# Designing a minibinder against a Solobacterium transglutaminase-like protein

The target is a transglutaminase-like domain-containing protein from Solobacterium, and the sequence here may be one domain of it.

Target sequence: MAVKIQSDLDDILSLPVNEFFDYVRSIKYGYKDQDNDLHFLGDKDFKIYKYSFSTPEQIIHNNCGWCWDISELIKLYCRENGVACKSFFLEYLSNDFHHTHTQVLACINEKWSACPDNSMGTEIINPEFNTLGECFKWLKDSYIEYLKYVLDDNFDDLKLSVKEYDCIFNKNITEDEYLNLIRK

Starting minibinder, 91 residues: MSSPGPMVLLSYKERRPDGEEIVVTASLFADVEEGMYTIIVAAYIQKRDEDGSKLTRTRKFAKKRRFDIDEYDPEEVARELMSEVVAELKQ

In silico complex, binder last:
Amino acid sequence: MAVKIQSDLDDILSLPVNEFFDYVRSIKYGYKDQDNDLHFLGDKDFKIYKYSFSTPEQIIHNNCGWCWDISELIKLYCRENGVACKSFFLEYLSNDFHHTHTQVLACINEKWSACPDNSMGTEIINPEFNTLGECFKWLKDSYIEYLKYVLDDNFDDLKLSVKEYDCIFNKNITEDEYLNLIRK
Amino acid sequence: MSSPGPMVLLSYKERRPDGEEIVVTASLFADVEEGMYTIIVAAYIQKRDEDGSKLTRTRKFAKKRRFDIDEYDPEEVARELMSEVVAELKQ
């Protein structure tokens, strides 16, 4: 089991970038809880239990992930293949609404763009930018636009924060541990 | 826990001869505290410049449909709402 899972990760990390992104798009959108049960968005019995971070190996084994842990798989791919990248944690936090998104921006063929993931982000990878700063501005503007669709007139830009962060460790951490690492 | 989503369920693209592109996406969002799904269908018209690096969006709107998590199949709701939005764009 462990040897096969490591071999599958090595195969994924060796893909040409377009094939790697196709693989990432195919991962089912969901999360793993602290009892190792899987929960997929769209299920009629979907509920939130205590989140447990998935390592890249666990994402591949379970075919399950979302932006928090998939961003670590994408960053690992970029490191192994010499692709410059940065990741950003976007958070809207109010008394009655909490939403987050983690996005990796990568430089491919001298252009910066949002890496695809298994969520809404796949529709925004068409724009390419000459600089990271332009790409980041577009990312932030896109997230704000989405939140305005969700929140309508209740959107308050003072509740929005954006933070660049480094790799989270390859281990099972809780939601609180993840947020504490990001928010510092 | 933060509210999960969006997850894109469907997309529609139409390229016009003048270089305009109609883009419509249907996405799923879960409001877990309320036990609700929301389908958001967002539509816009955009143009890409000659080198493909810049998108300019000229028209935007969105429609939402909110339902209990166990009430409907989200894909069916997304198809219905997307059809409604696409029809409105073609008026």
């Amino acid at each position: 089991m462990a040897v096969k899972i490591q071999s599958d990760l090595d195969d994924i990390l060796s893909l040409p970038v377009n094939e790697f992104f196709d693989y990432v798009r195919s991962i089912k959108y969901g999360y793993k809880d602290q009892d190792n049960d899987l929960h997929f968005l769209g299920d009629k019995d979907f509920k939130i239990y205590k989140y447990s971070f998935s390592t890249p190996e666990q994402i591949i084994h379970n075919n399950c992930g979302w932006c928090w842990d998939i961003s670590e798989l994408i960053k690992l791919y970029c490191r192994e293949n010499g692709v410059a990248c940065k990741s950003f944690f976007l958070e809207y936090l109010s008394n009655d609404f909490h939403h987050t998104h983690t996005q990796v921006l990568a430089c491919i063929n001298e252009k910066w763009s949002a890496c695809p993931d298994n969520s809404m982000g796949t529709e925004i990878i068409n724009p390419e930018f000459n600089t990271l700063g332009e790409c980041f501005k577009w990312l932030k503007d896109s997230y704000i636009e989405y939140l305005k669709y969700v929140l309508d007139d209740n959107f308050d830009d003072l509740k929005l924060s954006v933070k660049e962060y480094d790799c989270i460790f390859n281990k099972n951490i809780t939601e609180d541990e993840y947020l504490n690492l990001i928010r510092k | 826990m933060s509210s999960p989503g969006p997850m894109v369920l469907l997309s529609y693209k139409e390229r016009r001869p003048d270089g305009e592109e109609i883009v419509v996406t249907a996405s799923l969002f879960a409001d877990v505290e309320e036990g609700m799904y929301t389908i958001i269908v967002a539509a816009y018209i955009q143009k890409r410049d000659e080198d493909g690096s810049k998108l300019t969006r000229t028209r935007k709107f969105a429609k939402k449909r909110r339902f209990d998590i166990d009430e409907y199949d989200p894909e069916e709701v997304a198809r219905e709402l997307m059809s409604e939005v696409v029809a409105e764009l073609k008026q």

The target's site includes a loop carrying Leu41, Gly42 and Phe46, a strand from Phe97 to His101, a long loop around Met120 and Pro127, and a helix bearing Tyr146 and Tyr149.

Nothing here is measured in a lab: all structures and outcomes are computed predictions. Each mutant is made from the best design so far and compared with it. Substituted residues belong to the binder, and the residues they touch belong to the target.

1. Leucine 28, a strand residue resting against Leu41, goes to valine. The variant shows reduced predicted binding. Valine still reaches Leu41, but contacts shift elsewhere, with binder Ser2 and Ser3 losing hydrogen bonds and binder Gly5 gaining one. The shorter side chain may seat the binder differently.

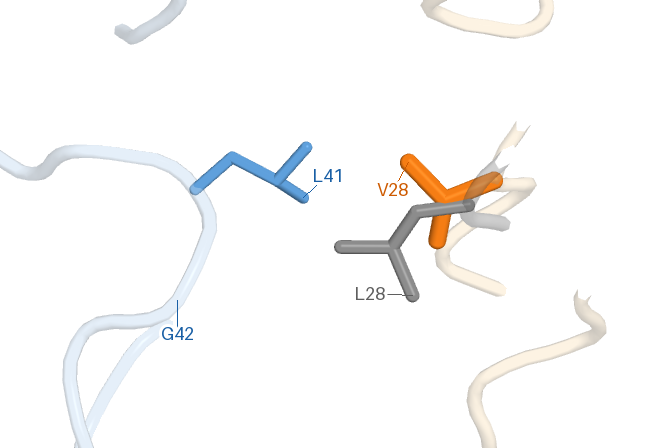
Leucine 28 to valine near target Leu41 and Gly42, with the old side chain gray, the new one orange and target residues blue. Only one of the repeated predictions is pictured each time, with dashes for its possible hydrogen bonds; the description keeps to bonds found in a majority of the models.

2. Leucine 28 to phenylalanine comes with aspartate 70 to asparagine. The leucine contacts Leu41, while the aspartate only grazes Lys44. Predicted affinity is severely compromised. No reliable bound structure emerges. The ring may be too bulky, though the two substitutions cannot be separated.

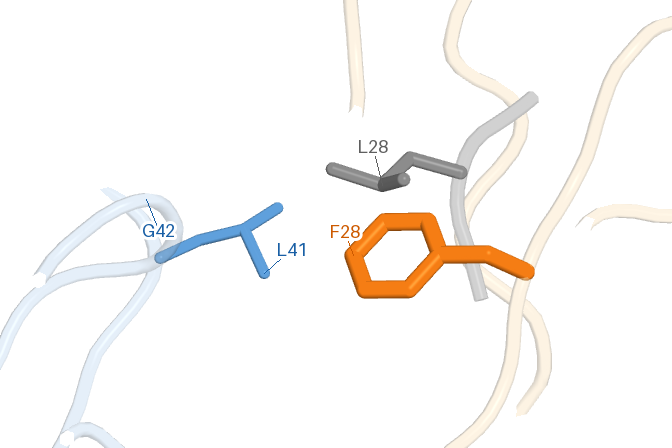
Leucine 28 to phenylalanine, with target Leu41 and Gly42.

3. Serine 11, which brushes Glu123, goes to arginine, and isoleucine 69, which leans on Lys44, to methionine. This yields a binder expected to grip about as firmly. The arginine forms a salt bridge with Glu123 and contacts Ile124. The methionine meets Phe46, which binder Ala30 leaves, so gains and losses may cancel. Neither substitution is kept.

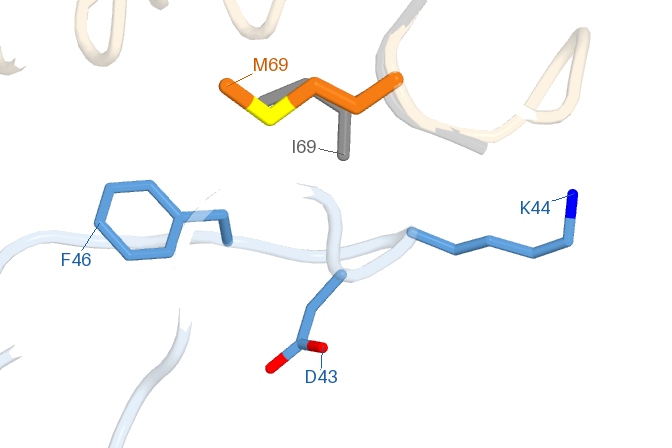
Isoleucine 69 to methionine, with target Asp43, Lys44 and Phe46.

4. Tyrosine 37 to phenylalanine is paired with phenylalanine 61 to isoleucine. The tyrosine lies against Phe46 and hydrogen-bonds to the backbone of Gly42 and Asp43; position 61 has no consistent contact at this stage. The variant shows greatly reduced predicted binding. It cannot be placed confidently on the target. Losing the tyrosine's hydroxyl is a plausible cause, but position 61 could also contribute.

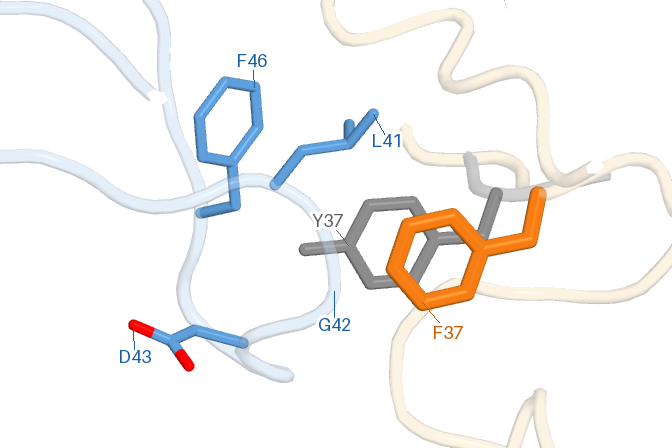
Tyrosine 37 to phenylalanine, with target Leu41, Gly42, Asp43 and Phe46.

5. Lysine 13, just within reach of Glu123, goes to arginine, and leucine 28, against Leu41, to lysine. Modelled affinity drops sharply. The bound arrangement becomes uncertain. A charge beside hydrophobic Leu41 is probably unfavorable, although it is not tested alone.

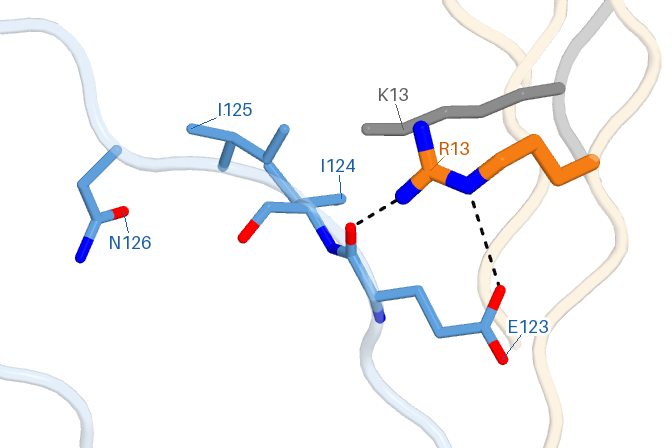
Lysine 13 to arginine, with target Glu123 through Asn126.

6. Serine 3 goes to asparagine, and phenylalanine 29 to methionine. The serine, in the N-terminal loop, shares a backbone hydrogen bond with His98, while the phenylalanine sits among Phe97, His99 and Val150. This binder is predicted to grip more firmly. The asparagine adds a side-chain hydrogen bond to the His98 backbone, and the flexible methionine retains the ring's partners while reaching Tyr146. Either could explain the gain, and both are carried forward.

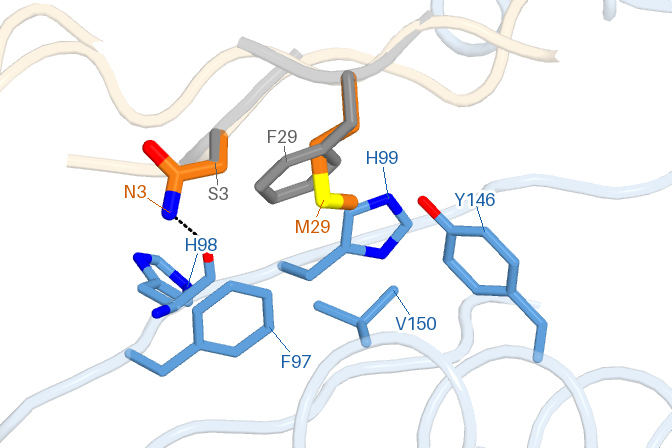
Phenylalanine 29 to methionine and serine 3 to asparagine, with target Phe97, His98, His99, Tyr146 and Val150.

7. Tyrosine 37, still bonded to the backbone of Gly42 and Asp43, goes to glutamine. The variant shows reduced computed binding. Glutamine only skims that loop and makes neither bond, though binder Glu34 gains a salt bridge with Lys47. The loop seems to prefer a hydroxyl held out on a rigid ring, which neither glutamine nor phenylalanine supplies.

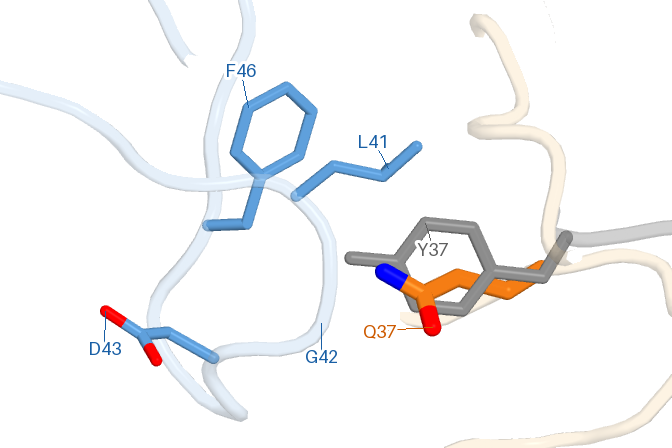
Tyrosine 37 to glutamine, with target Leu41, Gly42, Asp43 and Phe46.

8. Tyrosine 44 to leucine accompanies arginine 57 to leucine, both on strands. The tyrosine grazes Glu145, and the arginine lightly touches Ile124, Ile125 and Trp138. Predicted affinity is essentially unaltered. The leucines meet Ile125 and Pro127, respectively. Binder Phe61 settles onto the target helix while binder Ala62 and Lys64 each lose a contact there, perhaps an even trade. Neither leucine is retained.

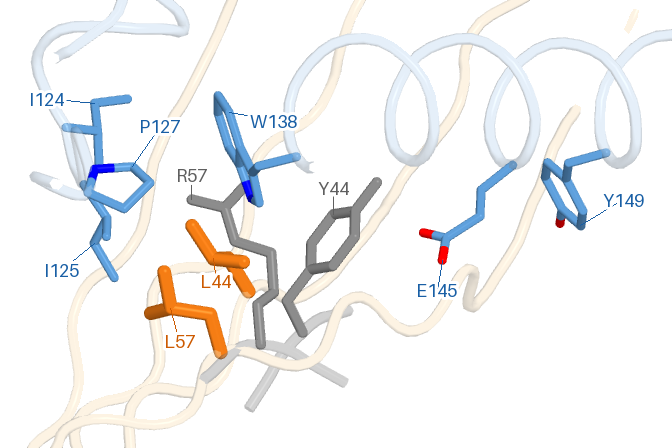
Arginine 57 and tyrosine 44 to leucine, with target residues including Ile125, Pro127 and Glu145.

9. Tyrosine 12, a strand residue with no lasting target contact, goes to leucine. The resulting binder is expected to hold on about as firmly. Leucine also stays clear of the target, which may be why little changes, and it is not kept.

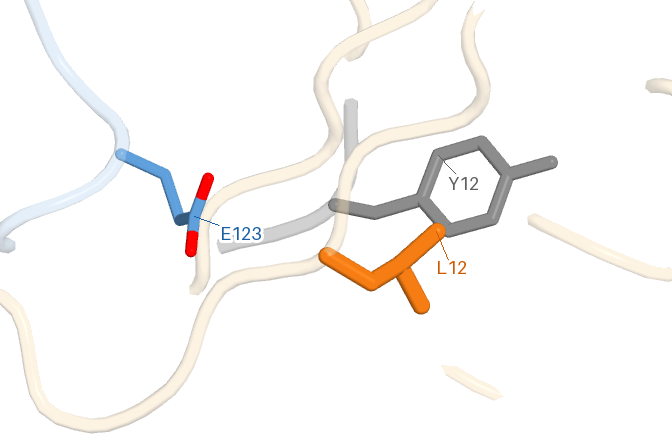
Tyrosine 12 to leucine, with target Glu123.

10. Lysine 13, now against Glu123, goes to tyrosine, as does leucine 55, a loop residue contacting Ile125 and Pro127. The variant shows roughly unchanged predicted binding. Position 13 loses its contact and position 55 keeps only Ile125, suggesting the lost contacts contribute little. The best design so far stands.

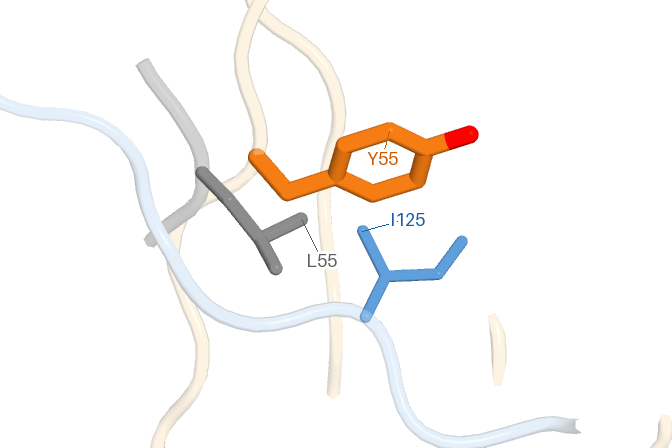
Leucine 55 to tyrosine beside target Ile125, with the old binder laid onto the new pose.

11. Proline 6, which rests on Tyr146, goes to alanine, and aspartate 70, at the edge of Lys44, to glutamate. Computed affinity is compromised. Both positions keep their contacts, but a backbone hydrogen bond to His99 moves from binder Gly5 to binder Pro4. Proline's rigidity may help shape this loop, though its effect is not isolated.

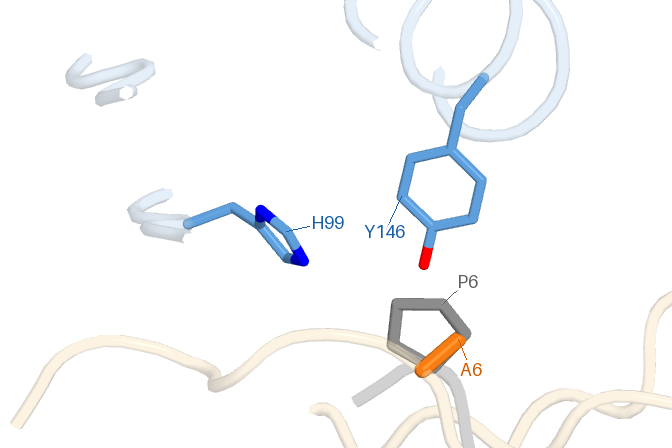
Proline 6 to alanine, with target His99 and Tyr146.

12. Leucine 28, the partner of Leu41, goes to methionine, and arginine 59, without a regular partner, to tryptophan. This yields a binder predicted to grip far less firmly. With no trustworthy bound structure, contacts cannot say which substitution is responsible. Still, every mutant replacing leucine 28 has fared worse, suggesting its shape matters.

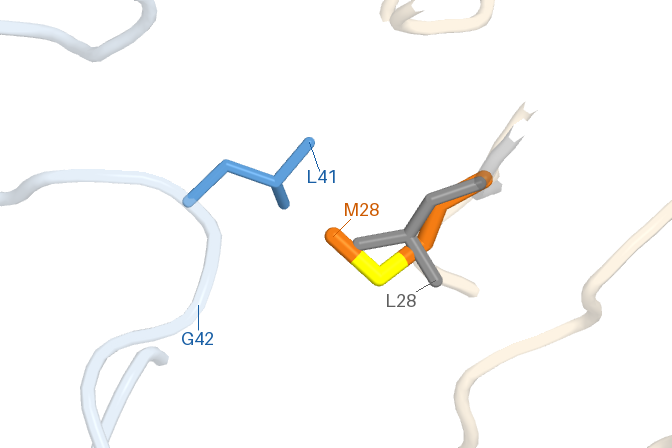
Leucine 28 to methionine, with target Leu41 and Gly42.

13. Tyrosine 12, still without a stable target contact, goes to glutamate. The variant shows improved predicted binding and becomes the best design so far. Glutamate makes no steady contact either, but binder Tyr44 and Arg57 now meet Ile124, and binder Gln46 hydrogen-bonds to the Glu123 backbone. The effect looks indirect. Since leucine made little difference, removing the ring is probably not enough, and the contacts leave glutamate's role unexplained.

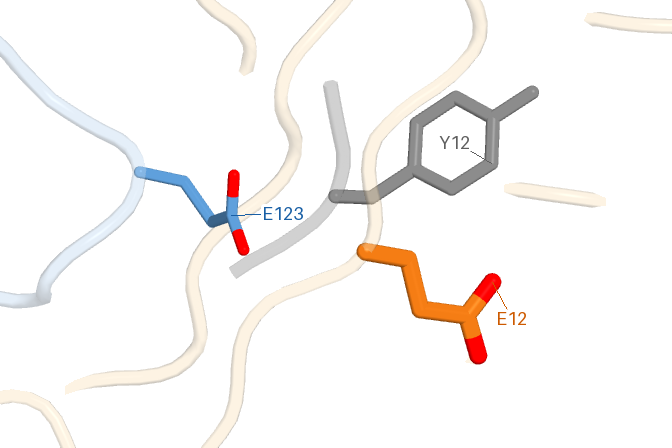
Tyrosine 12 to glutamate, with target Glu123.

14. Phenylalanine 61, by now lying against Glu145, Tyr146 and Tyr149, goes to arginine. Predicted affinity is badly compromised. The arginine finds no steady partner, and binder Val8 loses hold of Ser119 and Met120. The tyrosine-rich helix face likely suits an aromatic ring better than a flexible, charged chain.

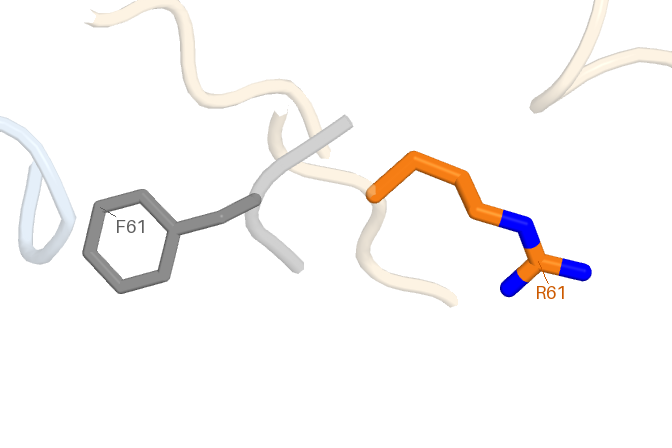
Phenylalanine 61 to arginine, with the old binder laid onto the new pose.

15. Serine 53, which brushes Glu128, goes to lysine, and alanine 62, which grazes Tyr149, to glutamate. This binder is expected to grip less firmly. The lysine makes no lasting contact, and the glutamate remains marginal at Tyr149. Binder Val23 and Gln46 lose contacts with Glu123, which may account for the decline, though neither substitution can be singled out.

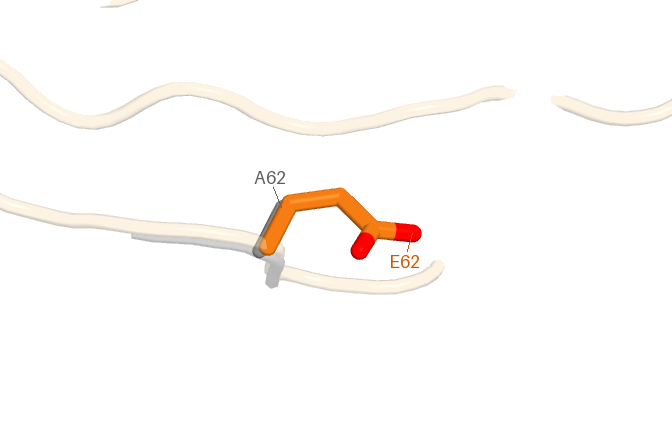
Alanine 62 to glutamate in close-up.

16. Glycine 5 goes to aspartate, and leucine 55 to arginine. The glycine's backbone hydrogen-bonds to Tyr29 and His99, and the leucine touches Ile125. The variant shows improved modelled binding, and both substitutions are kept. The aspartate hydrogen-bonds to His99 and His101, despite the like charge of nearby Asp117. The arginine retains Ile125, hydrogen-bonds to Ser113 and the Asn126 backbone, and engages Glu128 through backbone bonds and a salt bridge. Either polar network, or both, could supply the gain.

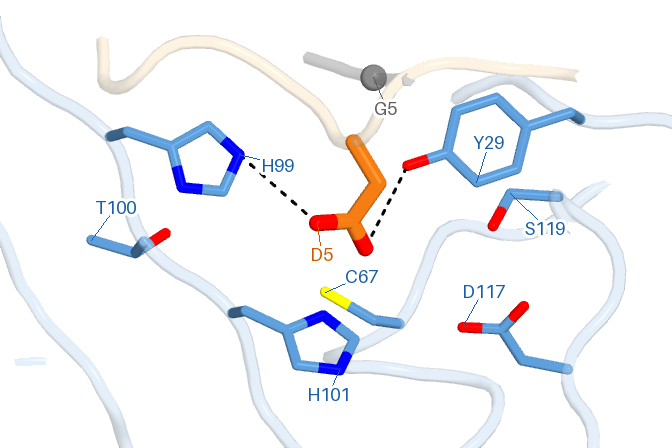
Glycine 5 to aspartate, with target residues including Tyr29, His99, His101 and Asp117.

Mutant 16 is the best design overall, with a confidently modelled interface and far better predicted binding than the start. It carries serine 3 to asparagine, glycine 5 to aspartate, tyrosine 12 to glutamate, phenylalanine 29 to methionine and leucine 55 to arginine.

Final sequence: MSNPDPMVLLSEKERRPDGEEIVVTASLMADVEEGMYTIIVAAYIQKRDEDGSKRTRTRKFAKKRRFDIDEYDPEEVARELMSEVVAELKQ

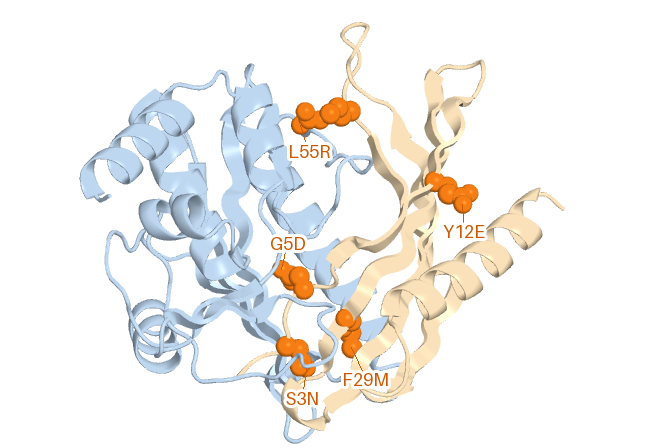
The final complex, with the target pale blue, the binder pale orange and side chains that differ from the start as orange spheres.

What does this target want from a binder? The predictions favor three anchors: leucine at 28 against target Leu41, tyrosine at 37 bonding to the backbone of target Gly42 and Asp43, and phenylalanine at 61 on the target's helix tyrosines. They also favor asparagine at 3 and aspartate at 5 for hydrogen bonds to the histidine-rich strand, a flexible hydrophobic methionine at 29, and arginine at 55 facing target Glu128, although these four are tested only in pairs. Glutamate at 12 appears to help indirectly. The predictions argue against reshaping or charging position 28, giving up tyrosine at 37, or putting arginine at 61, and more tentatively against replacing proline 6 or adding charges at 53 and 62 together.